# Tuning a nanobody against ribose-5-phosphate isomerase

The target is ribose-5-phosphate isomerase from an unclassified member of candidate division Zixibacteria, possibly just one domain of it.

Target sequence: MARRQYHVYVIKLDEGFALTRAAKEANPDMNADKECLYVGYSSKTPEARFEEHTAGRRSKKGFPLYSRKVRKWGLCLLPEMYEDYNPIKSRGEAIKLEKKLTRRFRRQGYTVWSN

Starting nanobody: QVQLVESGGGLVQPGGSLRLSCAASGSTFILLGSGWYRQAPGKQRELVAHINLIDDTNYADSVKGRFTISRDNAKNTVYLQMNSLKPEDTAVYYCNEKRLRLSSSGRVVSRPETSWGQGTQVTVSS

The site includes the target's stretch from Lys12 to Lys24, its loop around Asp33, and the segment from Lys72 to Met81. At the start, the binder's His50 hydrogen-bonds to target Asp14, while binder Arg45, Asp61 and Arg111 form salt bridges with target Asp33, Lys24 and Glu80, respectively. Numbering is sequential along each chain and follows no antibody scheme.

All structures and binding outcomes here are predicted, not measured.

## 1. Arg111 to His

Swapping the binder's Arg111 to His, in CDR3, lowers predicted affinity. Histidine rests against target Leu78 and hydrogen-bonds to target Glu80, but the salt bridge is gone. A rigid ring may fit here less well than a flexible chain. Arginine stays.

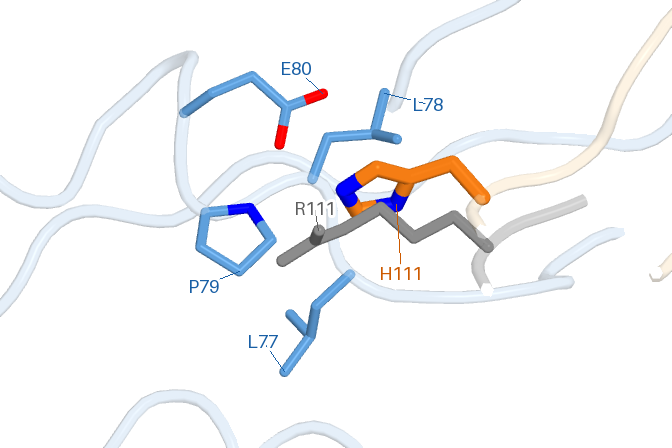
Binder Arg111 to His near target Leu78 and Glu80, with the old side chain in gray, the new one in orange and target residues in blue. The close-ups each come from a single predicted structure, whose polar contacts are dashed; only those that persist from model to model count as bonds in the text.

## 2. Arg111 to Lys

With Arg111 to Lys, predicted affinity is about the same. Lysine keeps the positive charge but only grazes target Glu80. Binder Lys98 gains a salt bridge to target Glu35, which may offset losses elsewhere: binder Asn58 parts from target Leu19, and binder Asp61 from target Lys24. The starting sequence remains the best design so far.

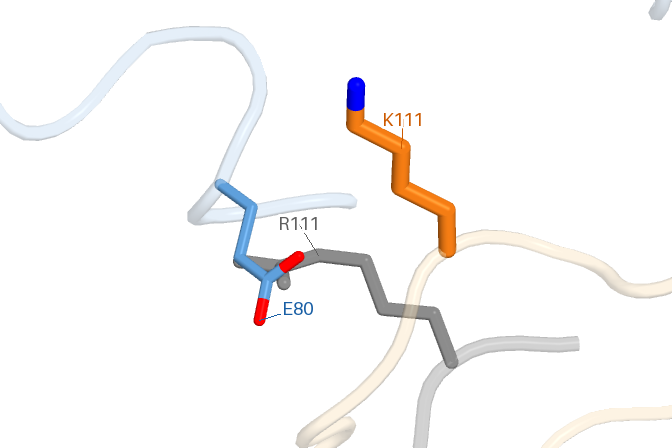
Binder Arg111 to Lys beside target Glu80, with the old binder overlaid on the new pose.

## 3. Phe29 to Leu

Changing Phe29 to Leu in CDR1 raises predicted affinity. Neither side chain makes lasting contact with the target, so direct contacts don't explain the gain. This mutant becomes the best design so far.

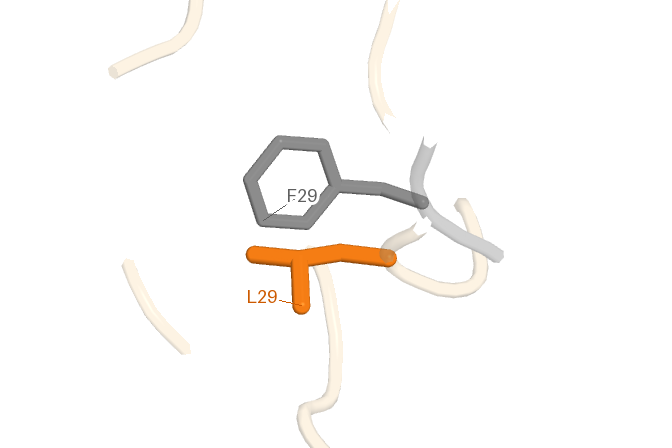
Binder Phe29 to Leu, with the old binder overlaid on the new pose and no target residue near enough to draw.

## 4. Asn58 to Phe

Asn58 to Phe, in CDR2, leaves predicted affinity essentially unchanged. In the Leu29 design, the asparagine lies against target Gly16, Leu19 and Trp73. Phenylalanine meets the glycine and tryptophan but misses the leucine, suggesting that a hydrophobic ring alone is not enough to improve on this patch. The swap is not kept.

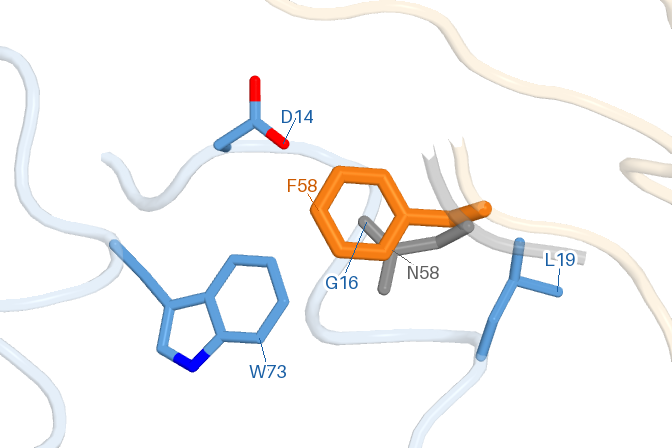
Binder Asn58 to Phe among target Gly16, Leu19 and Trp73.

## 5. Leu32 to Ile

Swapping Leu32 to Ile in CDR1 makes no real difference to predicted affinity. Leucine sits against target Leu75, whereas isoleucine, which branches nearer the backbone, only brushes that residue and target Asp14. Binder Arg111 picks up contact with target Leu78, possibly compensating. Leucine is retained.

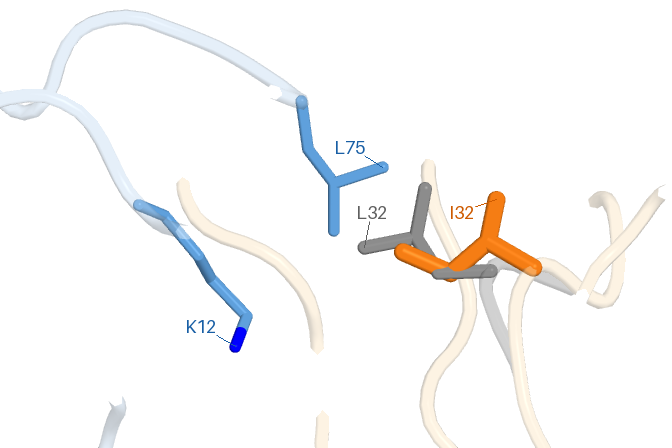
Binder Leu32 to Ile near target Lys12 and Leu75.

## 6. Arg111 to Asn

For Arg111 to Asn, predicted affinity holds roughly steady. In the best design so far, the arginine forms salt bridges with both target Glu35 and Glu80. Asparagine gives up both and leans on target Met81.

Other residues appear to take up the slack: binder Lys98 pairs with target Glu35, binder Pro112 touches that same glutamate, and binder Val108 meets target Pro79. Meanwhile, binder Leu32, Arg45 and His50 lose their respective contacts with target Leu75, Asp33 and Gly16. The mutant is set aside.

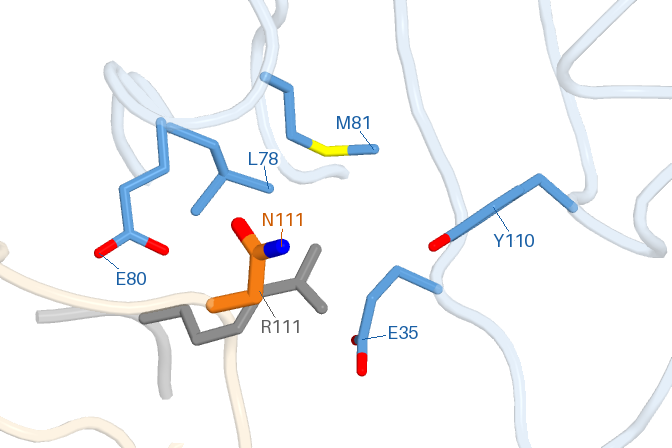
Binder Arg111 to Asn with target Glu35, Glu80 and Met81.

## 7. Arg111 to Tyr

On changing Arg111 to Tyr, predicted affinity falls. One hydrogen bond to the target's Tyr110 replaces both salt bridges. Binder Lys98 pairs with target Glu35 and binder Asn52 hydrogen-bonds to target Asp14, but binder His50, Asn58 and Asp61 let go of target Gly16, Leu19 and Lys24, respectively. Taken with histidine, this suggests that rings suit the position poorly, and the swap is dropped.

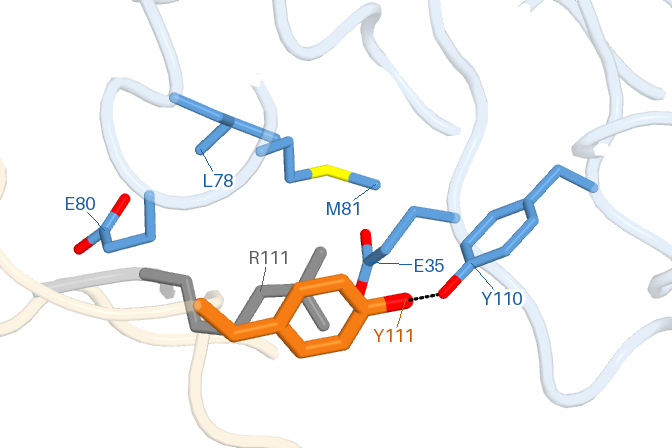
Binder Arg111 to Tyr with target Glu35, Glu80 and Tyr110.

## 8. Arg111 to Lys, alongside Leu29

Arg111 to Lys, now in the Leu29 design, again leaves predicted affinity about level. The salt bridges give way to a backbone hydrogen bond with target Glu80 and contact with target Met81. Binder Lys98 and Asn52 engage target Glu35 and Asp14, while binder Leu32, Arg45 and His50 lose the same contacts as in the asparagine mutant. Gains and losses seem to cancel, and arginine stays.

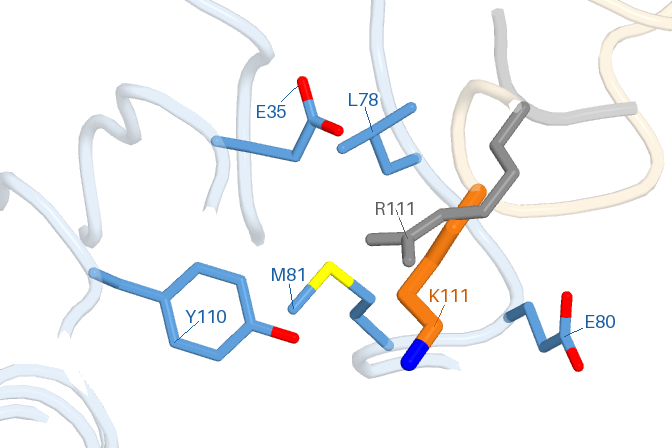
Binder Arg111 to Lys with target Glu35, Glu80 and Met81.

## 9. Asn58 to Tyr

With Asn58 to Tyr, predicted affinity rises. Tyrosine touches the same target residues as asparagine: Gly16, Leu19 and Trp73. Glycine has no side chain, so it leaves a helix surface that a flat ring can cover.

Since phenylalanine brings no gain, the hydroxyl probably matters, perhaps by positioning the ring or giving it an edge that can face water. No hydrogen bond to the target appears to confirm a direct role. Tyr58 joins Leu29 in the best design so far.

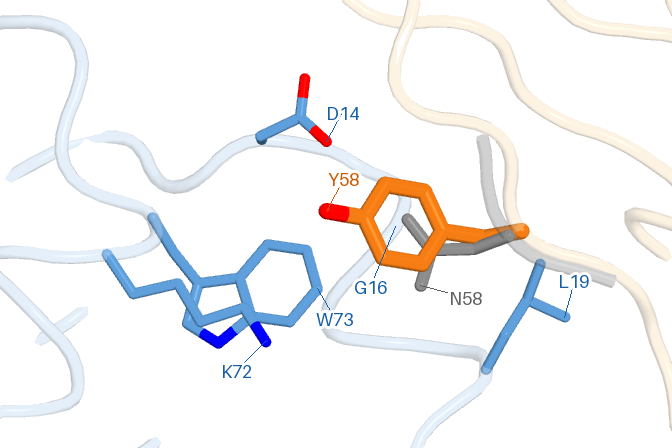
Binder Asn58 to Tyr among target Gly16, Leu19 and Trp73.

## 10. Tyr58 to Arg

Swapping Tyr58 to Arg makes predicted affinity fall sharply. Arginine still reaches target Gly16, Leu19 and Trp73, but brings a positive charge close to target Lys72. Binder Arg111 also loses its packing against target Glu80. Repulsion may contribute, along with the cost of placing a charge on a largely nonpolar patch. Tyrosine stays.

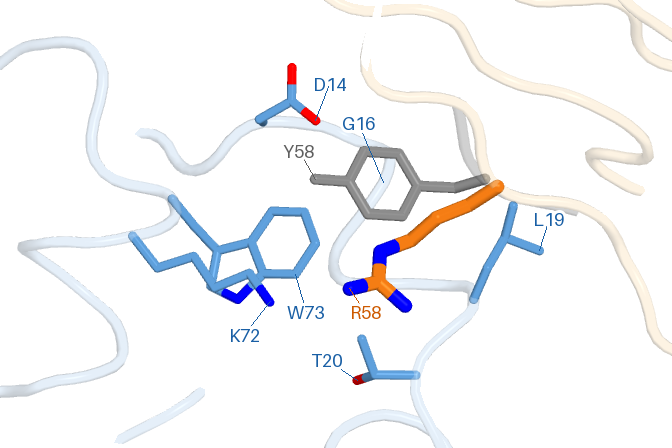
Binder Tyr58 to Arg near target Leu19, Lys72 and Trp73.

## 11. Leu100 to Met

Leu100 to Met, in CDR3, hardly moves predicted affinity. Leucine only skims target Cys76, and methionine finds no consistent partner, so the position looks peripheral. Binder Lys98 gains a salt bridge to target Glu15 without evident benefit. The swap is not carried forward.

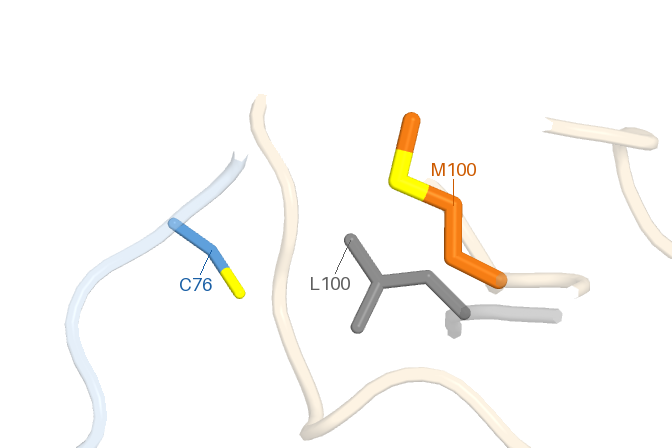
Binder Leu100 to Met beside target Cys76.

## 12. His50 to Tyr

For His50 to Tyr, in CDR2, predicted affinity is lower. Both residues hydrogen-bond to target Asp14 and lie along target Asp14, Glu15 and Gly16. The losses come elsewhere: binder Leu47, Lys98 and Arg111 no longer fit snugly against target Glu15, Lys12 and Glu80, respectively. The larger ring may keep its own contacts at the expense of the wider fit. Histidine is retained.

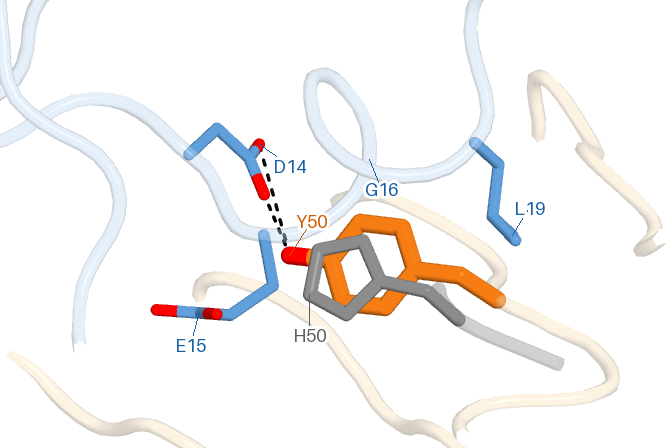
Binder His50 to Tyr along target Asp14, Glu15 and Gly16.

## 13. Tyr58 to Glu

Tyr58 to Glu gives a far lower predicted affinity. Contacts with target Gly16, Leu19 and Trp73 all persist, so they alone don't explain the drop. Because both charges fare badly, repulsion from target Lys72 cannot be the common cause. More likely, either charge must shed water against this patch and gets little in return. The mutant is discarded.

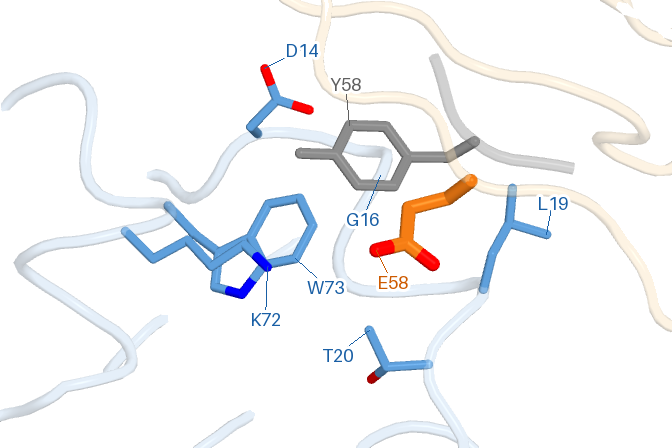
Binder Tyr58 to Glu near target Leu19, Lys72 and Trp73.

## 14. Tyr58 to His

Changing Tyr58 to His lowers predicted affinity, though less than the charged swaps do. Histidine keeps the same target partners, while binder Arg111 loses its packing against target Glu80. The smaller, more polar ring probably covers target Leu19 and Trp73 less effectively. The best design so far is unchanged.

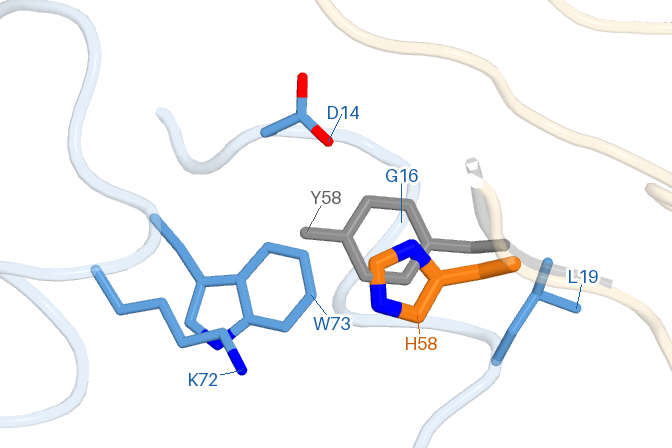
Binder Tyr58 to His among target Gly16, Leu19 and Trp73.

## 15. Ile54 to Asn

With Ile54 to Asn, in CDR2, predicted affinity is higher. Neither residue stays in touch with the target, so the contacts offer no explanation. A polar side chain might suit the loop's shape or exposure better, but that is conjecture. Asn54 is carried forward with Leu29 and Tyr58.

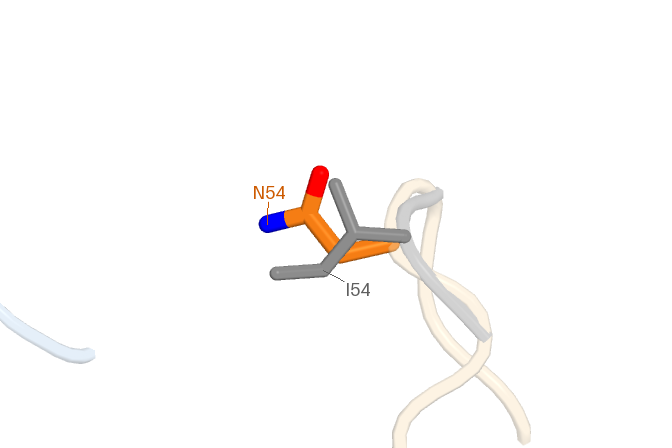
Binder Ile54 to Asn, with no target residue close enough to show.

## 16. Tyr58 to Leu

When the swap is Tyr58 to Leu, predicted affinity falls. Leucine holds on to target Leu19 and Trp73 but loses target Gly16, while binder Arg111 adds contact with target Leu78. Although hydrophobic, a branched side chain apparently cannot stand in for tyrosine's flat ring and hydroxyl. The swap is dropped.

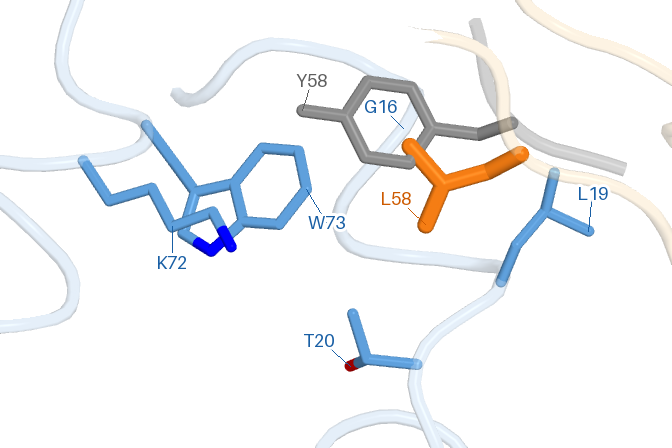
Binder Tyr58 to Leu among target Gly16, Leu19 and Trp73.

## 17. Tyr58 to Ser

Tyr58 to Ser also lowers predicted affinity. Serine touches only target Leu19, losing target Gly16 and Trp73, and binder Arg111 again picks up target Leu78. A hydroxyl without the ring seems too small to span the patch. Tyrosine stays.

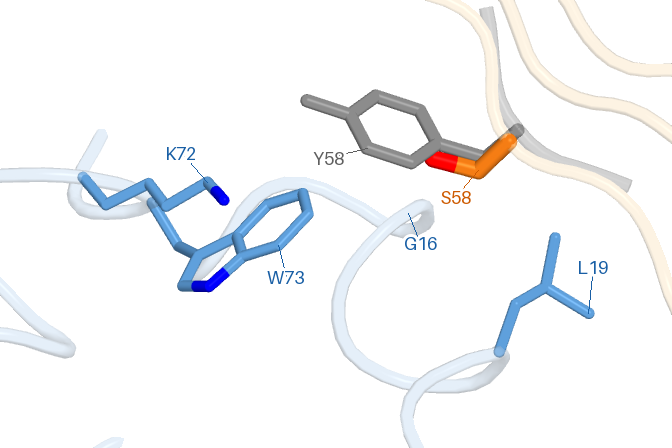
Binder Tyr58 to Ser among target Gly16, Leu19 and Trp73.

## What the predictions favor

The best design overall combines Phe29 to Leu, Asn58 to Tyr and Ile54 to Asn. Its predicted affinity is far higher than the starting nanobody's, and its interface is modelled with confidence.

Final sequence: QVQLVESGGGLVQPGGSLRLSCAASGSTLILLGSGWYRQAPGKQRELVAHINLNDDTYYADSVKGRFTISRDNAKNTVYLQMNSLKPEDTAVYYCNEKRLRLSSSGRVVSRPETSWGQGTQVTVSS

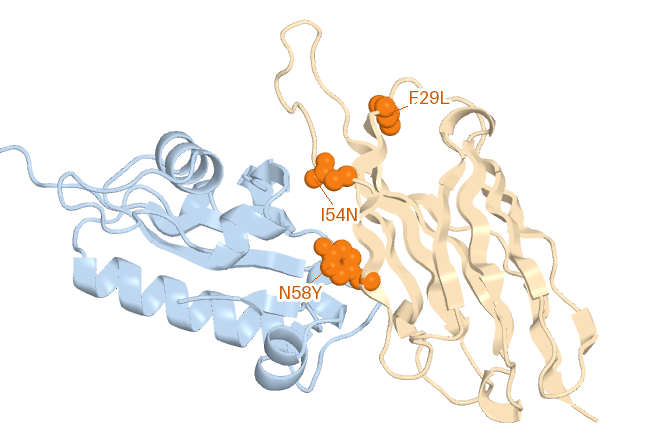
The final complex, with the target in pale blue, the binder in pale orange and side chains that differ from the start as orange spheres.

The predictions favor tyrosine at binder position 58, covering target Gly16, Leu19 and Trp73, and histidine over tyrosine at position 50, against target Asp14 to Gly16. They also prefer binder Leu29 and Asn54, for reasons the contacts don't reveal.

Binder Arg111 pairs with target Glu35 and Glu80, yet lysine or asparagine does about as well, so its charge appears dispensable. Binder Leu32 meets target Leu75 and tolerates isoleucine. The binder's framework residues Tyr37, Arg45, Leu47 and Asp61, with Lys98 and Pro112 in CDR3, complete the modelled interface, though no swap tests them.

For higher predicted affinity, avoid above all a charge of either sign at binder position 58. Also avoid trading that tyrosine for something smaller, putting tyrosine at position 50, or placing an aromatic ring at position 111.